The target is a PTS EIIB type-3 domain-containing protein from Bacillota.

Target sequence: MNIYLFCSGGFSTSLLAQNMKNEFNKQGYDDIEVEAYDYGSLDDVVEDADLILLAPQIAWVKNDVNEEYPEKKVMVMEMTDFGSMNGERMVNKIKESLGI

Starting nanobody, numbered sequentially along the chain: QVQLQESGGGLVQPGGSLRLSCAASGSISSINFWGWYRQTPGNQRELVATITFDGRTLYADSLKGRFTISRENAENTVYLQMNSLKPEDTAIYYCKYVQFPGRRYSEEYWGQGTQVTVSS

Predicted complex (target, then binder):
Amino acid sequence: MNIYLFCSGGFSTSLLAQNMKNEFNKQGYDDIEVEAYDYGSLDDVVEDADLILLAPQIAWVKNDVNEEYPEKKVMVMEMTDFGSMNGERMVNKIKESLGI
Amino acid sequence: QVQLQESGGGLVQPGGSLRLSCAASGSISSINFWGWYRQTPGNQRELVATITFDGRTLYADSLKGRFTISRENAENTVYLQMNSLKPEDTAIYYCKYVQFPGRRYSEEYWGQGTQVTVSS
């Protein structure tokens, strides 16, 4: 399962992606990949994504992404989870949304 | 191209206030957001606050209630009002400007940094 995190503006999304991947592994999910990409790369990588996870700073693009890729699950991160780099809260919200 | 001009840093006593500003000039897009970040020696830049073109504000949890981000769209300027300053707020503060001039295309710009020093 591929969870692709999209941001723009130089925030360290690779740290949050690493924290989330570590938390999934800790909870017994060994087959979940969490990778960070620039929003400008979305069209290039989206085919392999099972979940599109948007940073709160680009939340305004959610509807556009949903319309272009109606088969993809799209979520916007809460700023408190994004700003704190809290992998556990993000992982738990994703699990609830995906029913896993 | 976009150029950023930061101002407002300096030396202040604990409990004091400072207002940082950052102005963007050049080819400005209407879809954008600003961020303020800070950095202490030996550490990565940390997020302080962001504000989107439509006025949504987000703050780091540790700074909630003391700092206020605002923007003036007519002048393409972002502000950070810092109140009740503490010695641990001593850092280099950077503005970041991000704009979206086309579909799936973003441009990111950083200011040069301004020193804020809160003497104990």
């Amino acid at each position: 399962m591929n969870i692709y995190l999209f941001c723009s503006g130089g925030f360290s999304t690779s740290l949050l992606a690493q924290n989330m991947k570590n938390e999934f592994n800790k909870q017994g999910y060994d087959d979940i990949e969490v990778e960070a990409y620039d929003y400008g790369s979305l069209d290039d990588v989206v085919e392999d994504a099972d979940l599109i996870l948007l940073a709160p700073q680009i939340a305004w693009v959610k509807n556009d992404v949903n319309e272009e890729y109606p088969e993809k699950k799209v979520m916007v991160m809460e700023m408190t989870d994004f700003g704190s780099m809290n992998g556990e809260r993000m992982v738990n919200k994703i699990k609830e949304s995906l029913g896993i | 191209q976009v150029q950023l001009q930061e101002s407002g840093g300096g030396l202040v006593q604990p409990g004091g206030s400072l207002r940082l500003s950052c102005a963007a000039s050049g080819s400005i897009s209407s879809i954008n957001f600003w961020g303020w970040y800070r950095q202490t020696p030996g550490n990565q830049r940390e997020l302080v606050a962001t504000i989107t073109f439509d006025g949504r504000t987000l703050y780091a949890d540790s700074l909630k209630g003391r700092f206020t981000i605002s923007r003036e769209n007519a002048e393409n300027t972002v502000y950070l009002q810092m109140n009740s300053l503490k010695p641990e707020d001593t850092a280099i503060y950077y503005c970041k400007y991000v704009q979206f001039p086309g579909r799936r295309y973003s441009e990111e710009y950083w200011g040069q940094g301004t020193q804020v020093t809160v003497s104990s």

All structures and binding effects described here were predicted by computation, and none was measured.

The first design combined the nanobody mutations F33→L, V98→Y and E108→H, and was predicted to bind more weakly than the start. F33 in CDR1 had rested against the target's Q57. In CDR3, V98 and E108 had lain against target G9, with E108 also hydrogen-bonding to the G10 backbone. A bulky tyrosine may have crowded this glycine loop, but the mutant could not be placed reliably.

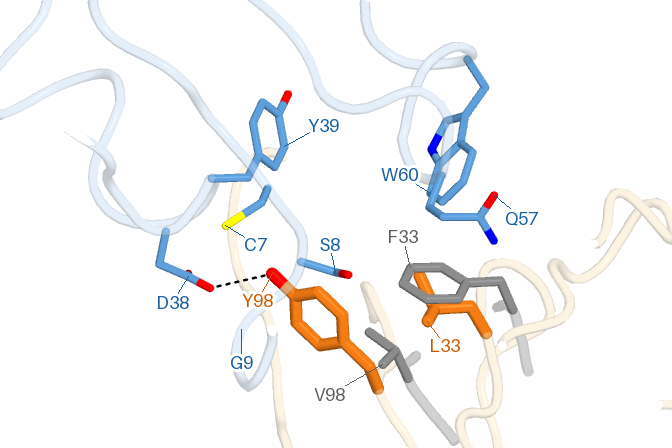
F33→L and V98→Y near target G9 and Q57, with old side chains gray, new ones orange and target residues blue. Each close-up shows one of several predicted models, with close polar atoms joined by dashes; a bond that most other predictions lack is treated as absent in the text.

With F53→K, L58→D and S106→M, the starting nanobody was also predicted to bind more weakly. In CDR2, F53 had touched the target's W60 and L58 its M79, while S106 in CDR3 had hydrogen-bonded to target S8. Putting charges at nonpolar contacts and removing a hydroxyl were both plausible costs, though the binding geometry remained uncertain.

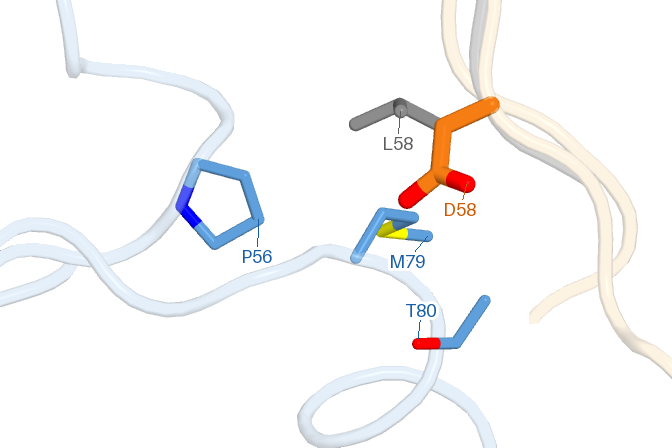
L58→D, laid onto the earlier pose, with target P56, M79 and T80.

F100→A alone made predicted binding far weaker than at the start. This CDR3 ring had reached the target's S8, Y39, I58 and W60. No dependable complex emerged with alanine, whose methyl group was probably too small to cover that largely hydrophobic patch.

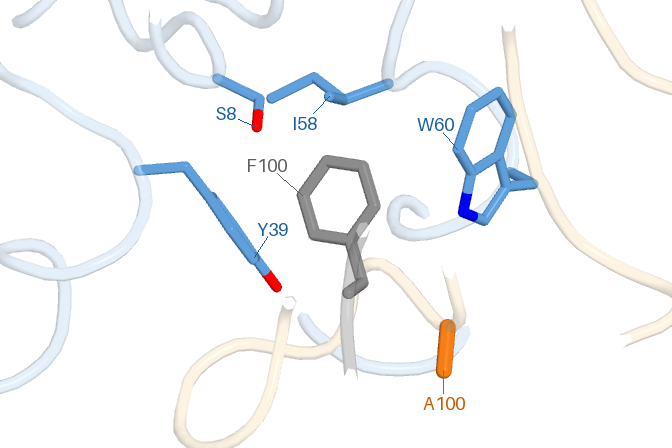
F100→A with target S8, Y39, I58 and W60.

A design carrying I31→K, Y105→V and E108→I was predicted to bind more tightly and became the best design so far. Lysine kept position 31 against the target's W60, and position 105 had no lasting contact before or after. I108 gave up glutamate's contacts with target G9 and G10 and settled against S8. The nanobody's K96 and V98 also gained contacts with S8, and its L58 reached target F82. The interface seemed to have reseated, but no single mutation could be credited.

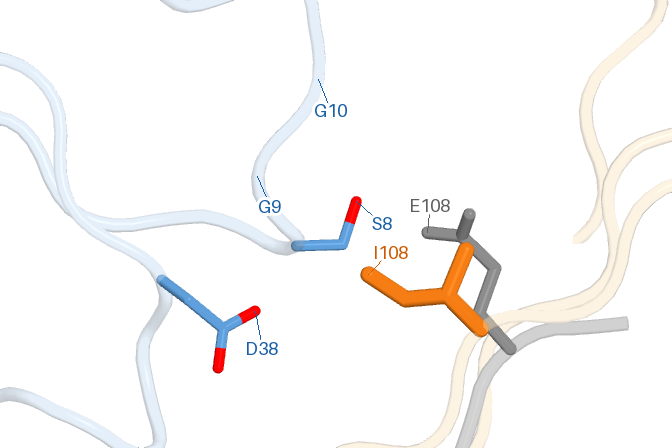
E108→I with target S8, G9, G10 and D38.

On this new background, F100→V left predicted binding about the same. Valine kept the target's W60 but lost Y39 and I58, and the nanobody's R104 lost its hydrogen bond to Y39. The nanobody's F33 now touched I58, perhaps compensating. The best design so far kept F100.

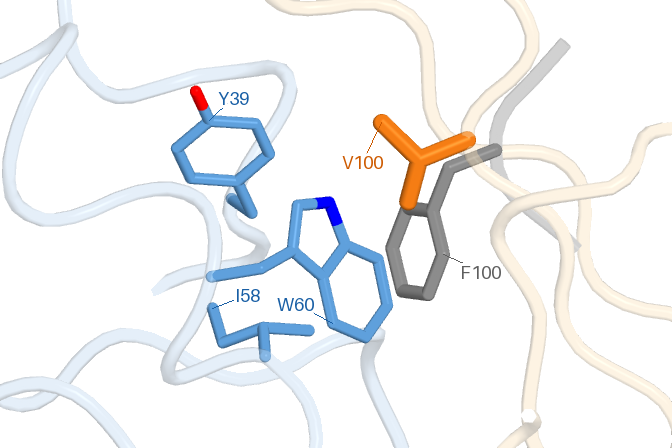
F100→V with target Y39, I58 and W60.

Y59→I in CDR2 made no real difference to predicted binding and was not kept. Tyrosine had only grazed the target's G83, so little was lost when isoleucine made no consistent contact.

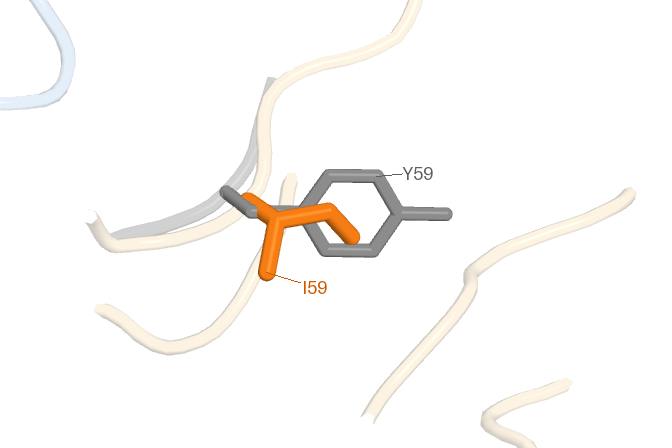
Y59→I, with no target residue near enough to draw.

With F100→L, the nanobody was predicted to bind about as tightly as the best design so far, which stayed unchanged. Leucine held the target's Y39 and W60 while losing I58, suggesting that hydrophobic bulk could stand in for the ring.

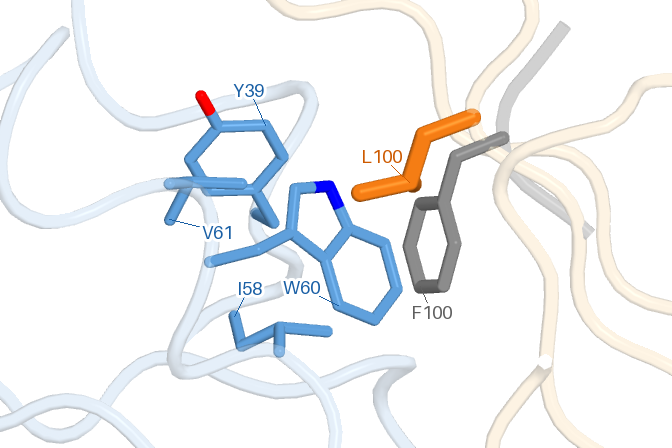
F100→L with target Y39, I58, W60 and V61.

The CDR2 pair R56→I and L58→E was predicted to bind far more weakly. R56 had hydrogen-bonded to the backbone of target P56 and lain against M79, which isoleucine only brushed. E58 retained M79 but lost leucine's contacts with target F82 and G83. A carboxylate is costly to bury against nonpolar residues, although either mutation could have contributed.

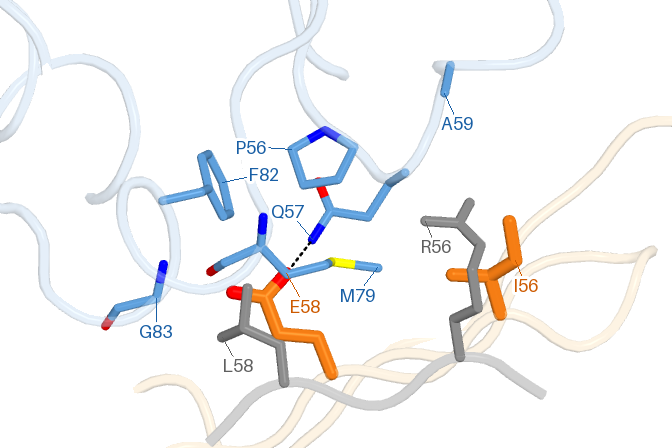
R56→I and L58→E with target P56, M79, F82 and G83.

Predicted binding also weakened with R104→L and I108→M. In CDR3, R104 had formed salt bridges with the target's D43, D64 and E68 and a hydrogen bond to Y39. Leucine still touched Y39 and E68 but could make none of those bonds. Since M108 kept the contact with target S8, the lost charge was the likelier cause.

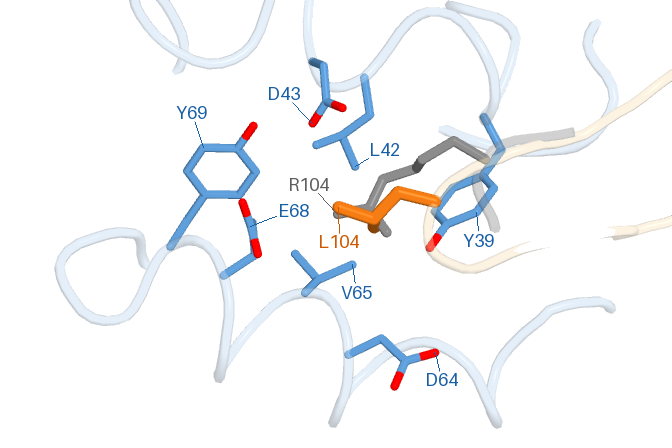
R104→L with target Y39, D43, D64 and E68.

F100→I was predicted to bind much like the best design so far and was set aside. Isoleucine contacted the target's Y39 and W60, while the nanobody's F33 again picked up I58. Medium-sized hydrophobic residues thus appeared sufficient here, though alanine had been tested on a different background.

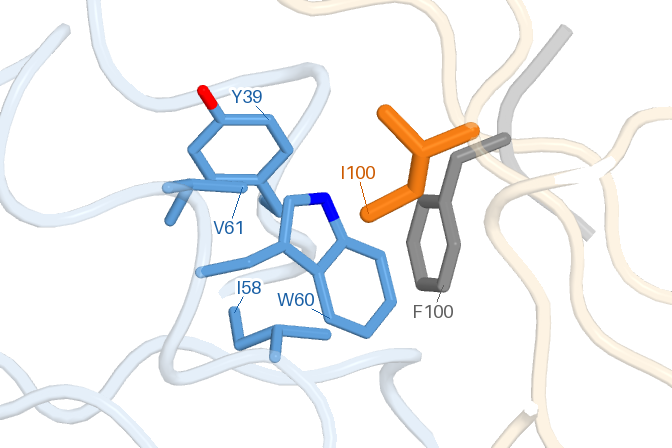
F100→I with target Y39, I58, W60 and V61.

The single mutation K31→V gave a design predicted to bind more weakly. Both residues lay against the target's W60, so the contacts did not explain the loss. Lysine's longer chain, or an attraction between its charge and the aromatic ring, may have mattered.

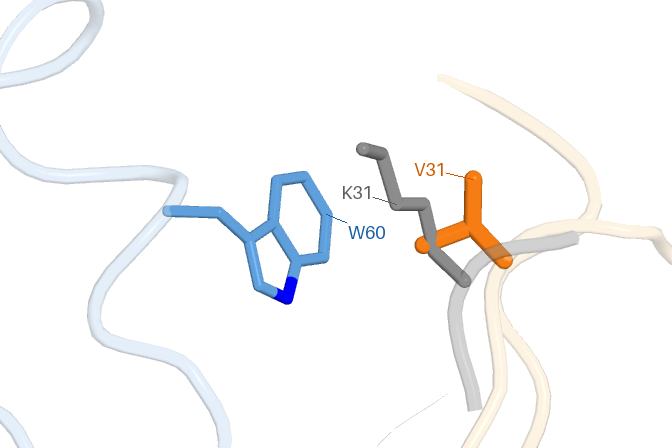
K31→V beside target W60.

Y59→F had essentially no effect on predicted binding, and tyrosine stayed. Either ring merely skimmed the target's G83, consistent with a position at the edge of the interface.

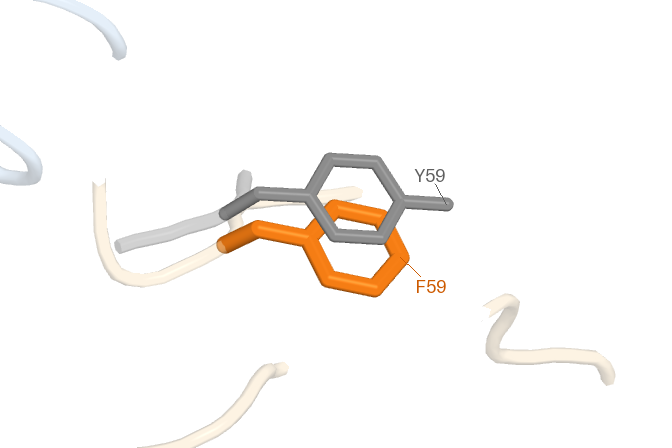
Y59→F, with no target residue within drawing range.

Together, K31→V, R104→V and I108→Q were predicted to make the nanobody bind far more weakly. The original residues had engaged the target's W60, acidic patch and S8, respectively, and the mutant had no trustworthy placement. K31→V had already been unfavorable alone, and losing arginine's salt bridges probably added to the cost.

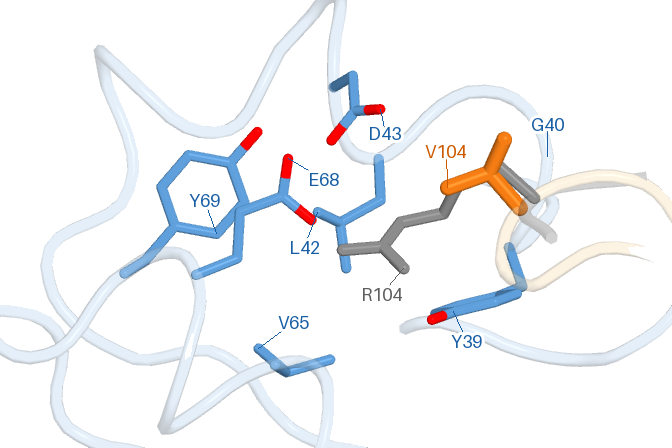
R104→V with target Y39, L42, D43 and E68.

R56→S was predicted to bind more tightly and was carried forward as the best design so far. Serine lost the hydrogen bond to the target's P56 backbone and scarcely reached M79, so the contacts did not account for the gain. Restraining a long, charged arginine may have cost more than it returned. Its dispensability also pointed toward L58→E in the earlier pair, although I56 was never tested alone.

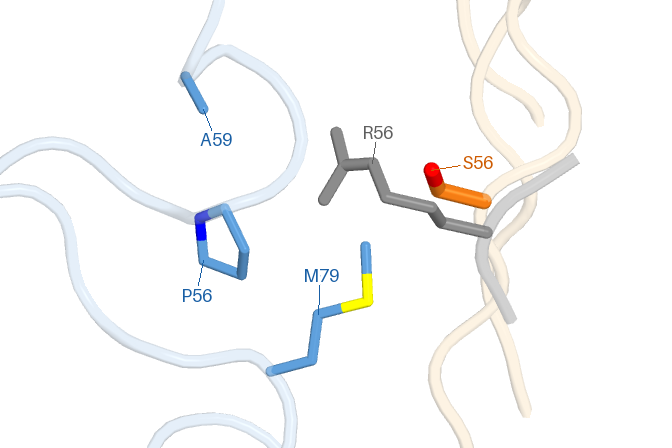
R56→S with target P56, A59 and M79.

Adding K96→L and R104→Q produced a design predicted to bind more weakly. K96 had hydrogen-bonded to the target's S8 and G9 backbone, whereas leucine only leaned on G9. Q104 hydrogen-bonded to target D43 and E68 but, being neutral, formed no salt bridges. Either loss could have been responsible.

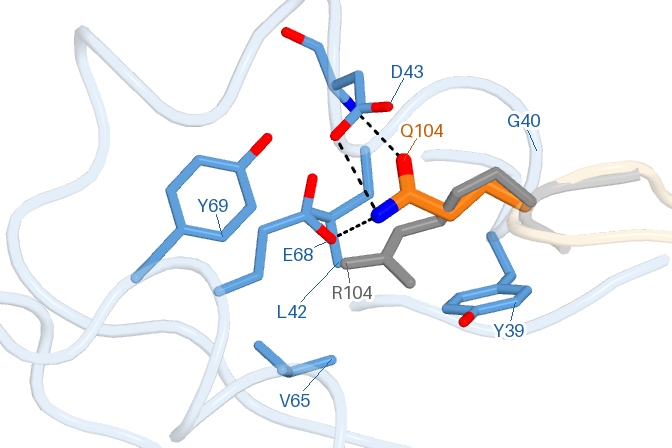
R104→Q with target Y39, L42, D43 and E68.

With L58→V and R103→H, the nanobody was predicted to bind more tightly, and this became the best design so far. V58 kept the target's M79 and F82 and exchanged G83 for P56, remaining in nonpolar surroundings. In CDR3, H103 replaced salt bridges to target D64 and E68 with a hydrogen bond to E68, while neighboring R104 gained contact with target G40. A better fit may have offset the lost charge, but the mutations were not tested separately.

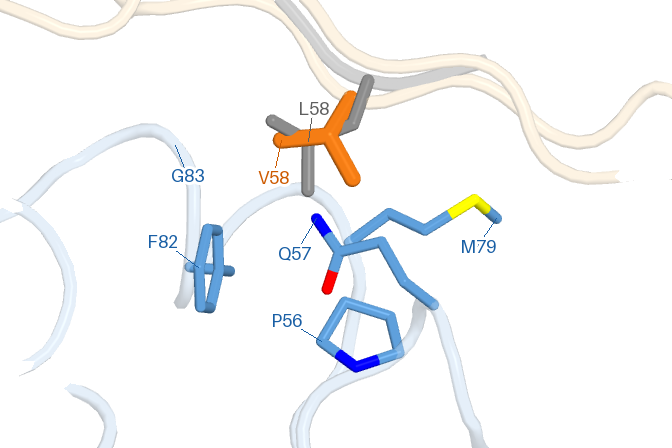
L58→V with target P56, M79, F82 and G83.

R104→Q on its own was predicted to bind far more weakly and was dropped. Arginine had bridged to the target's D43 and E68, hydrogen-bonded to Y39 and lain along G40 and L42. Glutamine held no stable contact, and the framework's Q44 lost target F11, suggesting that the whole nanobody had shifted. With R103 already replaced, R104 may have been the loop's main electrostatic anchor.

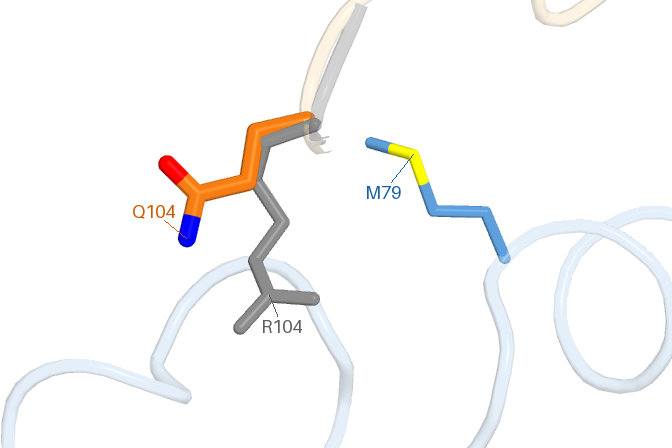
R104→Q, with the old binder laid onto the new pose and target M79 drawn.

The best design overall carried I31→K, R56→S, L58→V, R103→H, Y105→V and E108→I. It had a confidently modelled interface and was predicted to bind far more tightly than the start.

Final sequence: QVQLQESGGGLVQPGGSLRLSCAASGSISSKNFWGWYRQTPGNQRELVATITFDGSTVYADSLKGRFTISRENAENTVYLQMNSLKPEDTAIYYCKYVQFPGHRVSEIYWGQGTQVTVSS

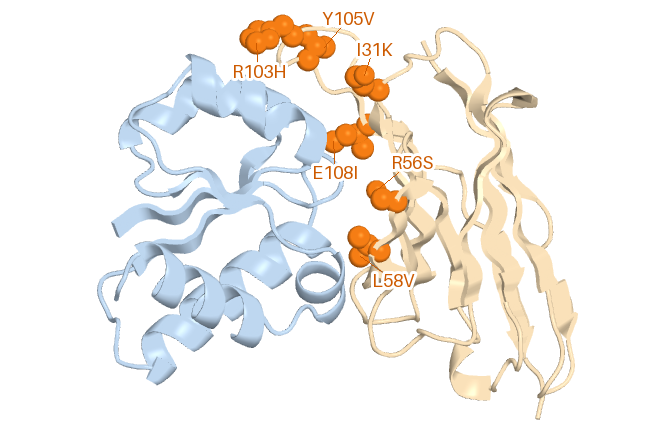
The final complex, with the target pale blue, the nanobody pale orange and side chains that differ from the start as orange spheres.

Taken together, the predictions favored arginine at nanobody position 104, facing the target's D43 and E68 and reaching Y39. Every design with a neutral residue there fared worse, whereas histidine was accommodated at 103. Against the target's Y39 and W60, position 100 needed hydrophobic bulk: phenylalanine, leucine, isoleucine and valine performed similarly, while alanine was strongly disfavored. Beside W60, lysine was preferred to valine at 31.

The target's P56, M79 and F82 suited a nonpolar residue such as valine at 58, and serine was preferred to arginine at 56. The best design also held target S8 and G9 through hydrogen bonds from K96, with V98 and I108 against S8, F33 against Q57 and F53 against W60, though these positions were changed only in combinations. Position 59 mattered little. The predictions argued against removing the charge at 104, shrinking 100 to alanine and, less certainly, placing an acidic side chain at 58.